Designing a minibinder against an IrrE N-terminal-like domain-containing protein

The target is an IrrE N-terminal-like domain-containing protein from Bacillota.

Target sequence: MQYEKLLIEADQHGVDIYEKPMQKRNKGLYCDKVIWINKYINTSTEKACVLAEELGHYHTSAGNILDQKNLNNIKQEKQARTWAYEKLVPLKKIIKAHKDGPKNKYELAEYLGVTEDFLEKAIERYIEKFGLSVKYKDYVICFEPLGVIEWFDNKNF

Starting binder: MNYEYLKFRFLDGFEIIVEIPASELNEEVLREIIVVVPKYYREKVKRGSSPRKVLEKYPFWRR

This is the structural model for those sequences.
Amino acid sequence: MQYEKLLIEADQHGVDIYEKPMQKRNKGLYCDKVIWINKYINTSTEKACVLAEELGHYHTSAGNILDQKNLNNIKQEKQARTWAYEKLVPLKKIIKAHKDGPKNKYELAEYLGVTEDFLEKAIERYIEKFGLSVKYKDYVICFEPLGVIEWFDNKNF
Amino acid sequence: MNYEYLKFRFLDGFEIIVEIPASELNEEVLREIIVVVPKYYREKVKRGSSPRKVLEKYPFWRR
Repeated sequence: MQYEKLLIEADQHGVDIYEKPMQKRNKGLYCDKVIWINKYINTSTEKACVLAEELGHYHTSAGNILDQKNLNNIKQEKQARTWAYEKLVPLKKIIKAHKDGPKNKYELAEYLGVTEDFLEKAIERYIEKFGLSVKYKDYVICFEPLGVIEWFDNKNF
Repeated sequence: MNYEYLKFRFLDGFEIIVEIPASELNEEVLREIIVVVPKYYREKVKRGSSPRKVLEKYPFWRR
């Protein structure tokens, strides 16, 4: 589901996706609007996470080609992963999930269509970016432990 | 007396409702509530902790 949506999005941007045999340590690669996904990845959920990270390189690297000669690799990876986290684990879906009933991180990861590892890393990145909480519209999201805060009408109390 | 109600909903479905007089609620108090309630939830998840023990450490809940 997420994987298919990301494939469609990549096609709309002219990014070519290939599933290729790759060594186990290599999940995916991005270069010049071409993405390789390791065909031996066992689940479409993990493939979606990998594809989002590679699309992150497409979306975040195009404007800074001239600065790539420095210690860019660490910064570029962080920017690409941040794009992927925000794409697959947007704040609005975290809020919606608290209304719709996932009961733990495993169920939340399933609800979002991501691996548990991807979800944990996304939350860690949000803590780095925003601190322990962030305001989103009429809500506040707490990241550790994960929770949502809203004004409560006492009419049903 | 007018009250404001804040509902904290955590991932496991645990909910904490904070009742505070509207005259006592401002941005500073809200920021403190946002820090205190997740700490209380963490204490509740660790069995043996009670809500009153955590609240006693943060007296603005009581006044």

Every structure and every effect on binding described here is a computer prediction, and none has been measured.

1. In the computational model, does P38N tighten or loosen the complex with the target? It loosens the complex. In the starting design, Pro38 lies in the binder's first helix and rests against target Cys142. The mutant cannot be placed on the target with confidence, so there are no new contacts to explain the loss. The starting design remains the running best.

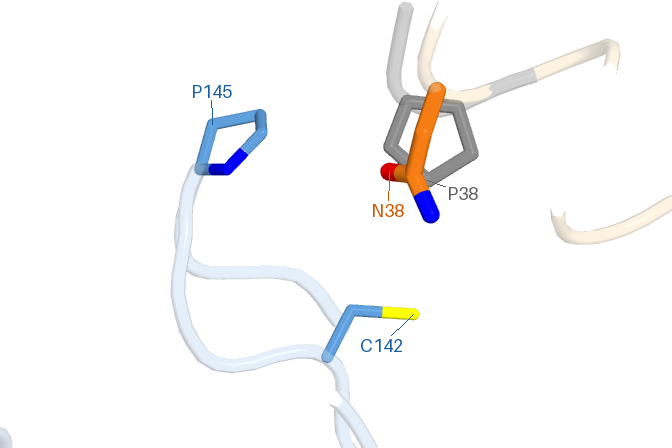
P38N is shown near target Cys142 and Pro145, with the old side chain in gray, the new one in orange and target residues in blue. These views use one predicted model apiece and draw its polar contacts as dashes; the discussion ignores those that don't recur across predictions.

2. Does R9S undermine what the running best already does well against the target? No, it builds on it, with a large predicted gain. On the binder's first strand, Arg9 touches target His98 and hydrogen-bonds to its backbone, but also brings a positive charge close to target Lys103. Serine keeps only the backbone hydrogen bond with target Val148, and binder Leu11 loses its backbone bond to target Leu146. Relief from charge repulsion probably outweighs these losses. The R9S mutant becomes the running best.

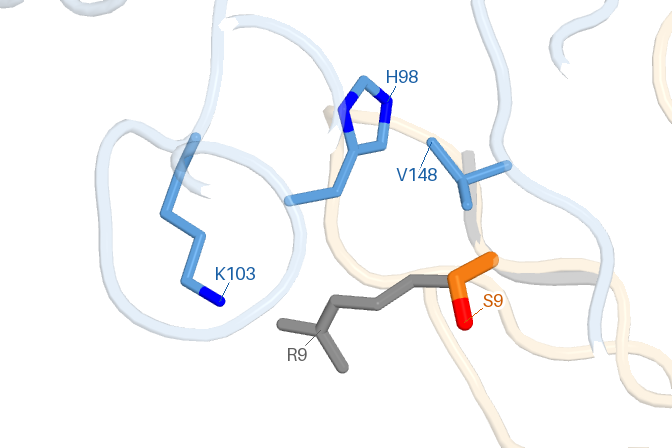
R9S is shown with target His98, Lys103 and Val148.

3. With Ser9 in place, is P38N a good idea or a bad idea for binding? A bad idea; predicted binding drops. Binder Pro38 now lies against both Cys142 and Pro145 of the target, and asparagine retains only Pro145. Binder Glu4 gains a hydrogen bond to target Trp151, but binder Leu11 and Ile34 part from target Lys105 and Val140, respectively. A polar amide seems a poor substitute for proline on this largely nonpolar patch.

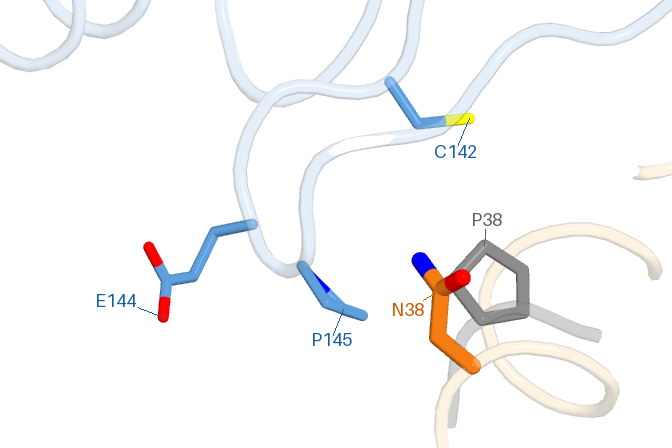
P38N is shown with target Cys142, Glu144 and Pro145.

4. Does D12L tighten or loosen the modelled complex? It loosens it greatly. Asp12, in a binder loop, only grazes target Lys103, and the mutant yields no reliable bound arrangement. A negative charge near that lysine may help, or aspartate may suit the shape of the loop, but so faint a contact does not settle the cause.

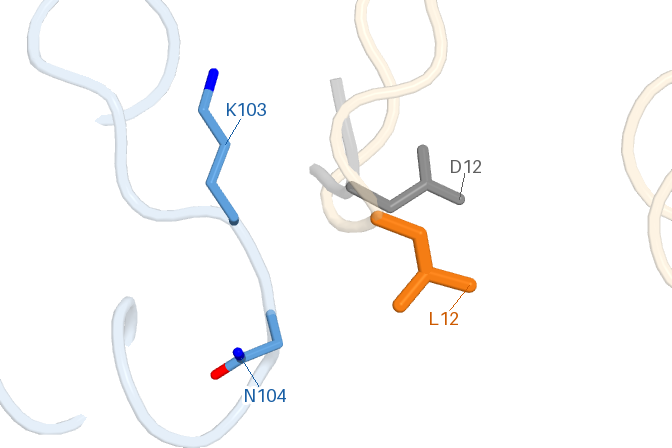
D12L is shown beside target Lys103 and Asn104.

5. Does Y5D undermine what the running best does well? Yes, the prediction is far worse. Tyr5, on the binder's first strand, lies against target Phe152 and Asn154. Aspartate preserves the hydrogen bonds to both but gives up the packing. Binder Leu11 regains its backbone bond to target Leu146, yet binder Glu4 comes near the like-charged target Asp153, and binder Lys7 loses its salt bridge to target Glu150. Binder Ile17 and Pro38 also lose contacts, suggesting that the ring helps seat a wider area.

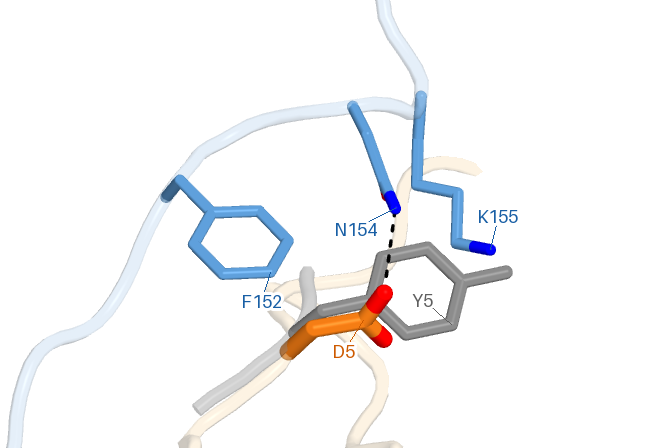
Y5D is shown with target Phe152, Asn154 and Lys155.

6. Is R42Y a good or a bad idea for binding? A bad one; predicted binding falls sharply. Arg42, in the binder's first helix, donates a hydrogen bond to the backbone of target Glu144. A rigid tyrosine may be unable to match that flexible reach, although the mutant's placement is too uncertain to show what happens.

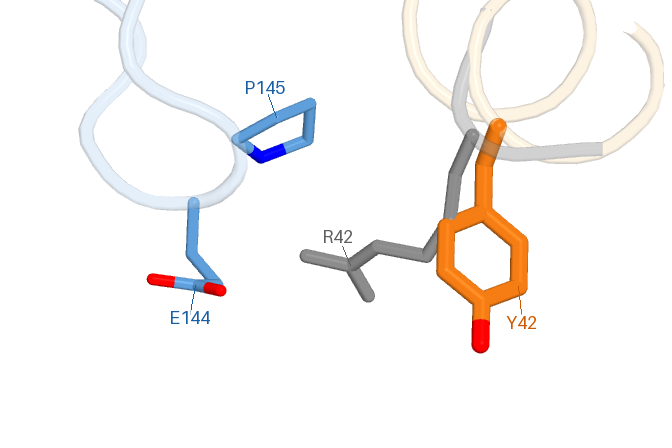
R42Y is shown near target Glu144 and Pro145.

7. In the model, does L6Y tighten or loosen the complex? It loosens it. Leu6, on the binder's first strand, meets both Ile149 and Trp151 of the target, whereas tyrosine meets only Trp151. Binder Glu4 gains a hydrogen bond to that tryptophan, but binder Leu25 loses touch with it, and binder Arg42 loses its bond to target Glu144. The larger ring probably disturbs a closely fitted hydrophobic cluster.

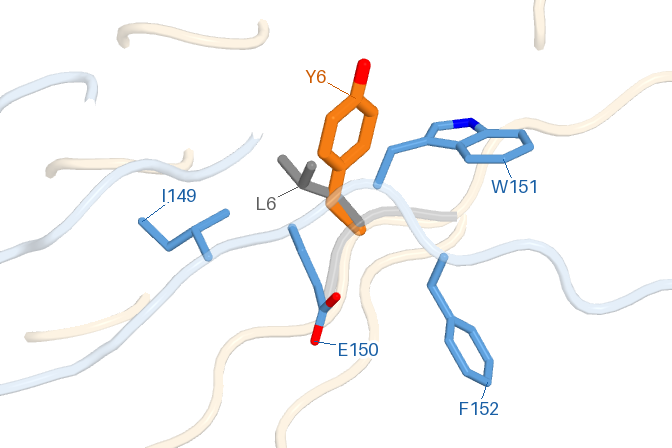
L6Y is shown with target Ile149, Glu150, Trp151 and Phe152.

8. Does Y5V undermine the strengths of the running best? Yes, and the predicted loss is large. Valine keeps the backbone bond and the packing with target Phe152, but loses both of tyrosine's interactions with target Asn154. As with Y5D, binder Ile17 comes away from target Phe152. Since a charged and a nonpolar replacement both fare badly, tyrosine's size and flat ring are likely to matter.

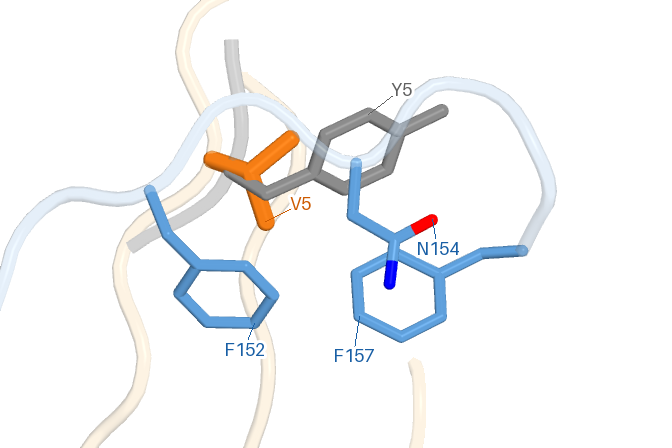
Y5V is shown with target Phe152, Asn154 and Phe157.

9. What about P38W: good idea or bad? Bad; expected binding drops steeply. Tryptophan retains proline's contacts with target Cys142 and Pro145, reaches target Gly147, and hydrogen-bonds to the target backbone at Glu144 and Pro145. Binder Glu4 also bonds to target Trp151. However, binder Phe10 loses target Pro145, and binder Ile34 loses target Val140. The bulky side chain appears to win its contacts at the expense of its neighbours' fit.

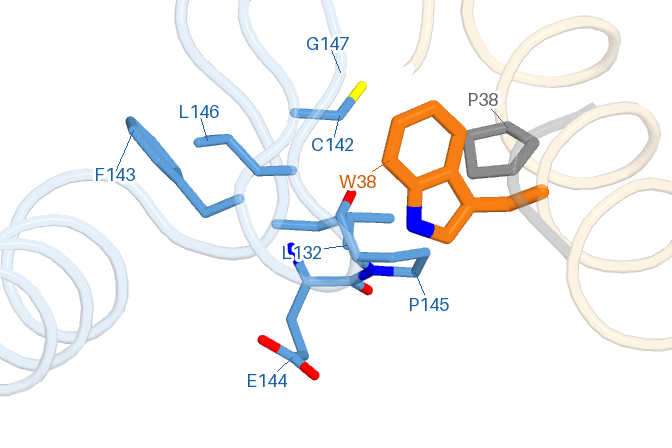
P38W is shown with target residues including Cys142, Glu144, Pro145 and Gly147.

10. Does F10I tighten or loosen the computed complex? It loosens it. Phe10, on the binder's first strand, covers target Pro145 and Gly147, while isoleucine reaches only the proline. Binder Phe8 picks up target Cys142 and binder Leu11 bonds to target Leu146, but binder Tyr5, Ile17 and Pro38 each lose a packing contact. Glycine leaves the backbone exposed, and a flat ring may cover that surface better than a branched chain.

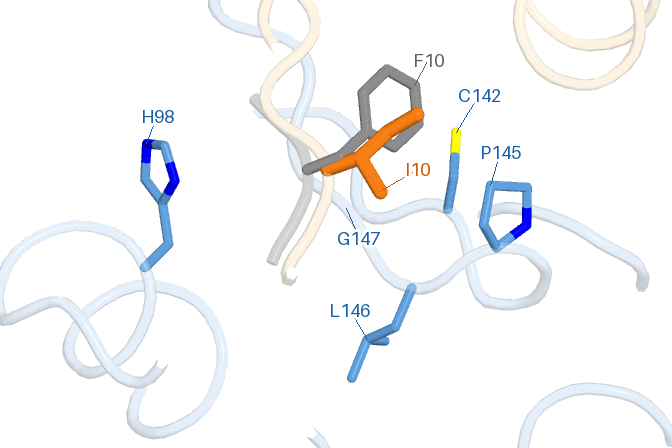
F10I is shown with target residues including Cys142, Pro145 and Gly147.

11. Does L6V undermine the running best? Yes, predicted binding is weaker. The shorter valine only brushes target Ile149 and Trp151, where leucine sits snugly. Binder Tyr5 gains target Lys155, but binder Ile17, Leu25 and Pro38 lose target Phe152, Trp151 and Cys142, respectively. Together with L6Y, this suggests a site sized for leucine.

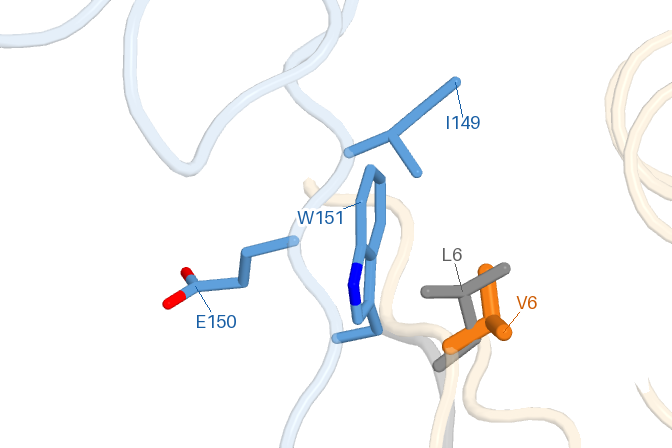
L6V is shown beside target Ile149, Glu150 and Trp151.

12. Is K7V good or bad for binding? Bad, by a wide predicted margin. Lys7, on the binder's first strand, lies along target Glu150 and Phe152 and forms a salt bridge with the glutamate. Valine keeps the backbone bond to Glu150 and the contact with Phe152, but neither packs against the glutamate nor pairs with its charge. Binder Ile17 and Leu25 also lose their aromatic partners. New hydrogen bonds from binder Met1 and Tyr3 to target Asn154 apparently cannot compensate.

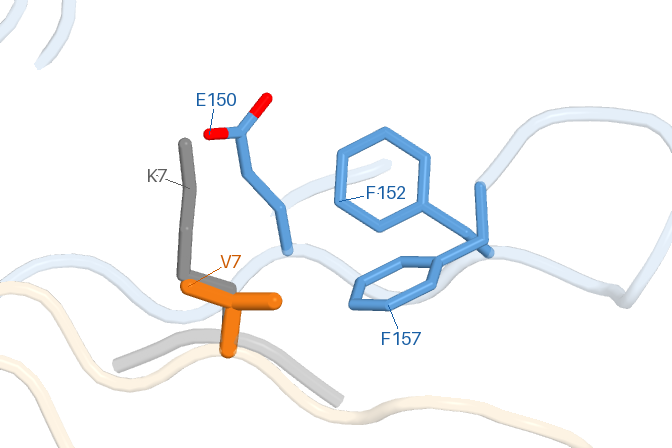
K7V is shown with target Glu150, Phe152 and Phe157.

13. In the model, does F8L tighten or loosen the complex? It loosens it severely. Phe8, on the binder's first strand, presses against target Ile149, and no trustworthy complex emerges with leucine. Both side chains are hydrophobic, so the ring's shape or volume may be needed, either at the interface or within the binder's own fold.

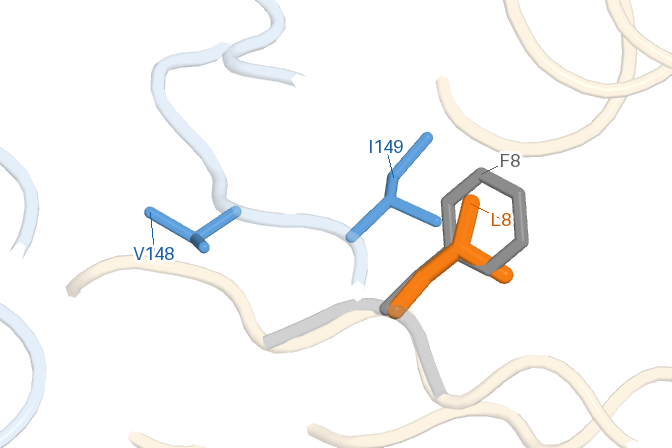
F8L is shown beside target Val148 and Ile149.

14. Does L11N undermine what the running best does well? Yes, the modelled binding is far weaker. From a binder loop, Leu11 nestles among target His98, Asn104, Lys105 and Leu108. Asparagine keeps only Asn104 from that group, although it adds packing and a backbone bond with target Leu146. A small polar side chain probably leaves too much of this pocket unfilled.

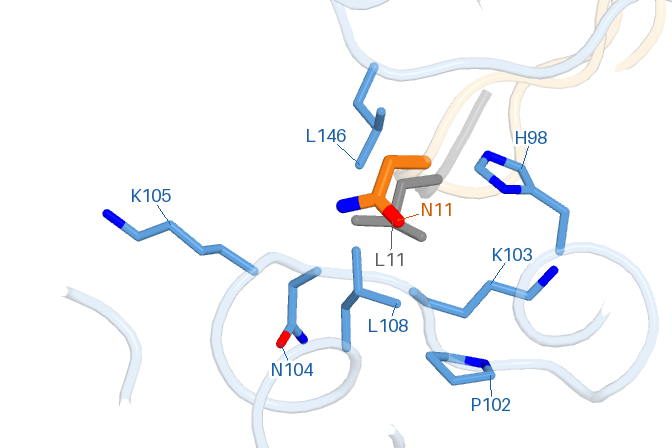
L11N is shown with target residues including His98, Asn104, Lys105, Leu108 and Leu146.

15. Is F10R a good idea or a bad idea? A bad idea; predicted affinity falls a long way. Like isoleucine, arginine keeps target Pro145 and loses Gly147. Binder Glu4 and Phe8 gain contacts, but binder Lys7 loses its packing and salt bridge with target Glu150, and binder Ile34 leaves target Val140. Putting a charge on this nonpolar surface may add to the cost of removing the ring.

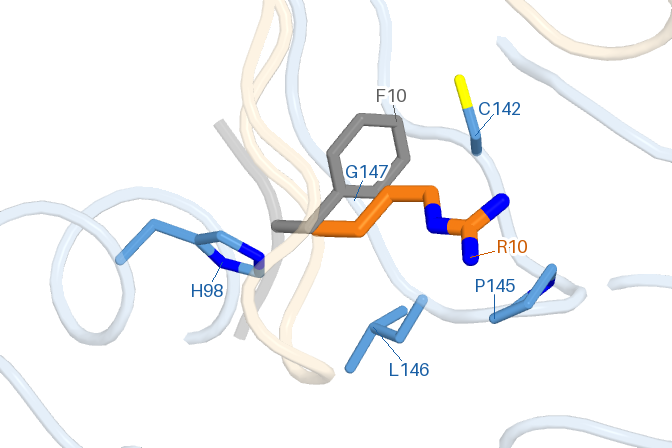
F10R is shown with target residues including His98, Pro145 and Gly147.

16. Does L11Y tighten or loosen the modelled complex? It tightens it. Tyrosine keeps leucine's packing with target His98, Asn104 and Leu108, adds target Pro102 and Leu146, and hydrogen-bonds to the target backbone at Ile94 and His98. Its own backbone pairs with target Lys105 and Leu146. Nearby, binder Gly13 bonds to the backbone of target Lys103, and binder Phe10 gains target Cys142. The ring plausibly fills the pocket while carrying a polar group farther than asparagine can. L11Y joins R9S in the running best.

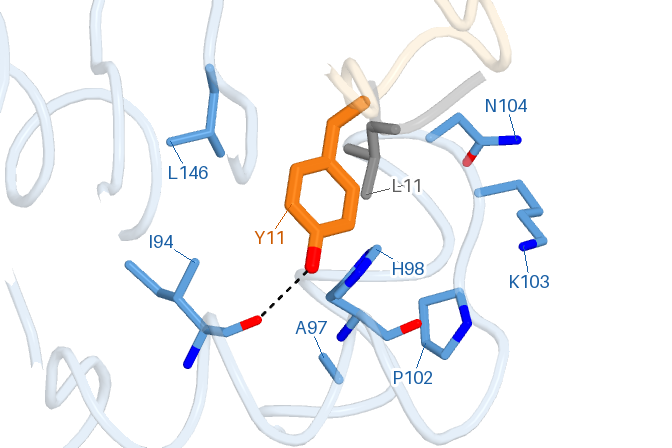
L11Y is shown with target residues including Ile94, His98, Pro102, Asn104 and Leu146.

17. Does K53R undermine the new running best? No, it roughly keeps pace in the prediction. Lys53, on the binder's third strand, has no lasting contact with the target, and arginine merely skims target Phe152. Binder Gly13 loses its bond to target Lys103 and binder Tyr41 leaves target Pro145, at no evident cost. This peripheral swap preserves charge and seems tolerated, but it is not carried forward.

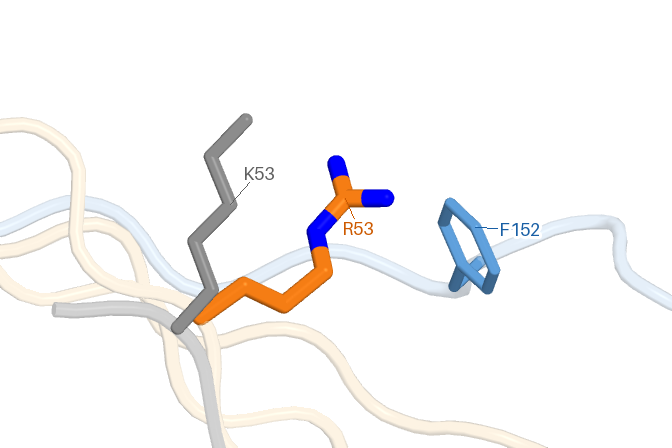
K53R is shown near target Phe152.

18. Is L30F a good or a bad idea for binding? A bad idea; computed binding drops. Leu30, in the binder's first helix, touches target Trp151. Phenylalanine holds that contact and adds target Val140, but binder Leu6 loses its packing against target Ile149. Both Leu6 mutants also give up that packing, so the added bulk may unsettle the same cluster. Leu30 stays.

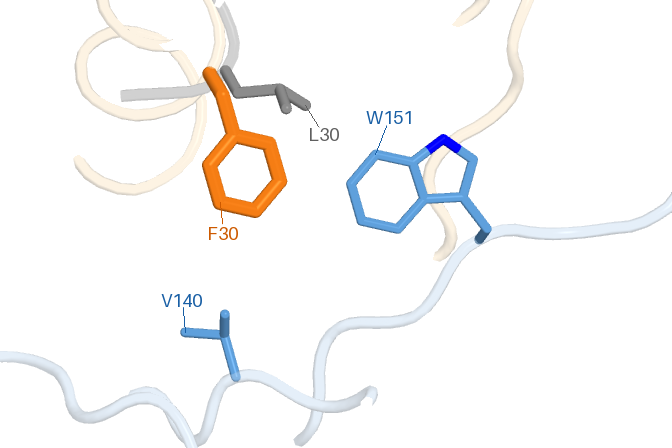
L30F is shown with target Val140 and Trp151.

The best design overall is R9S/L11Y, which has a confidently modelled interface and is predicted to bind far better than the starting design.

Final binder: MNYEYLKFSFYDGFEIIVEIPASELNEEVLREIIVVVPKYYREKVKRGSSPRKVLEKYPFWRR

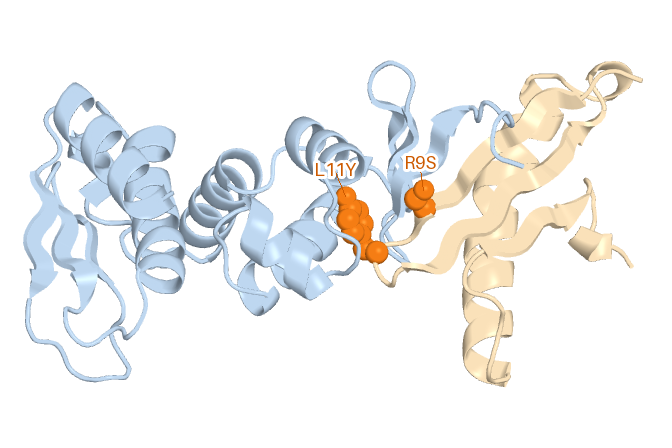
The whole final complex is shown with the target in pale blue, the binder in pale orange and the R9S/L11Y side chains as orange spheres.

The predictions favor a binder strand that pairs, through the backbones of positions 5, 7 and 9, with target Phe152, Glu150 and Val148. Along that strand they prefer tyrosine at 5, leucine at 6 against target Ile149 and Trp151, lysine at 7 opposite target Glu150, and phenylalanine at 8 and 10. Position 9 does better with a small, neutral serine, and loop position 11 with a tyrosine that both packs beside target His98 and bonds to the target backbone. Elsewhere in the binder, they favor keeping Asp12 in the loop and Leu30, Pro38 and Arg42 in the helix.

The predictions argue against a positive charge at binder position 9, near target Lys103, and against removing the strand's aromatic rings or its salt bridge. They also disfavor asparagine at 11 or 38, a shorter side chain at 6, and extra bulk at 6, 30 or 38, where a larger residue can cost its neighbours their contacts.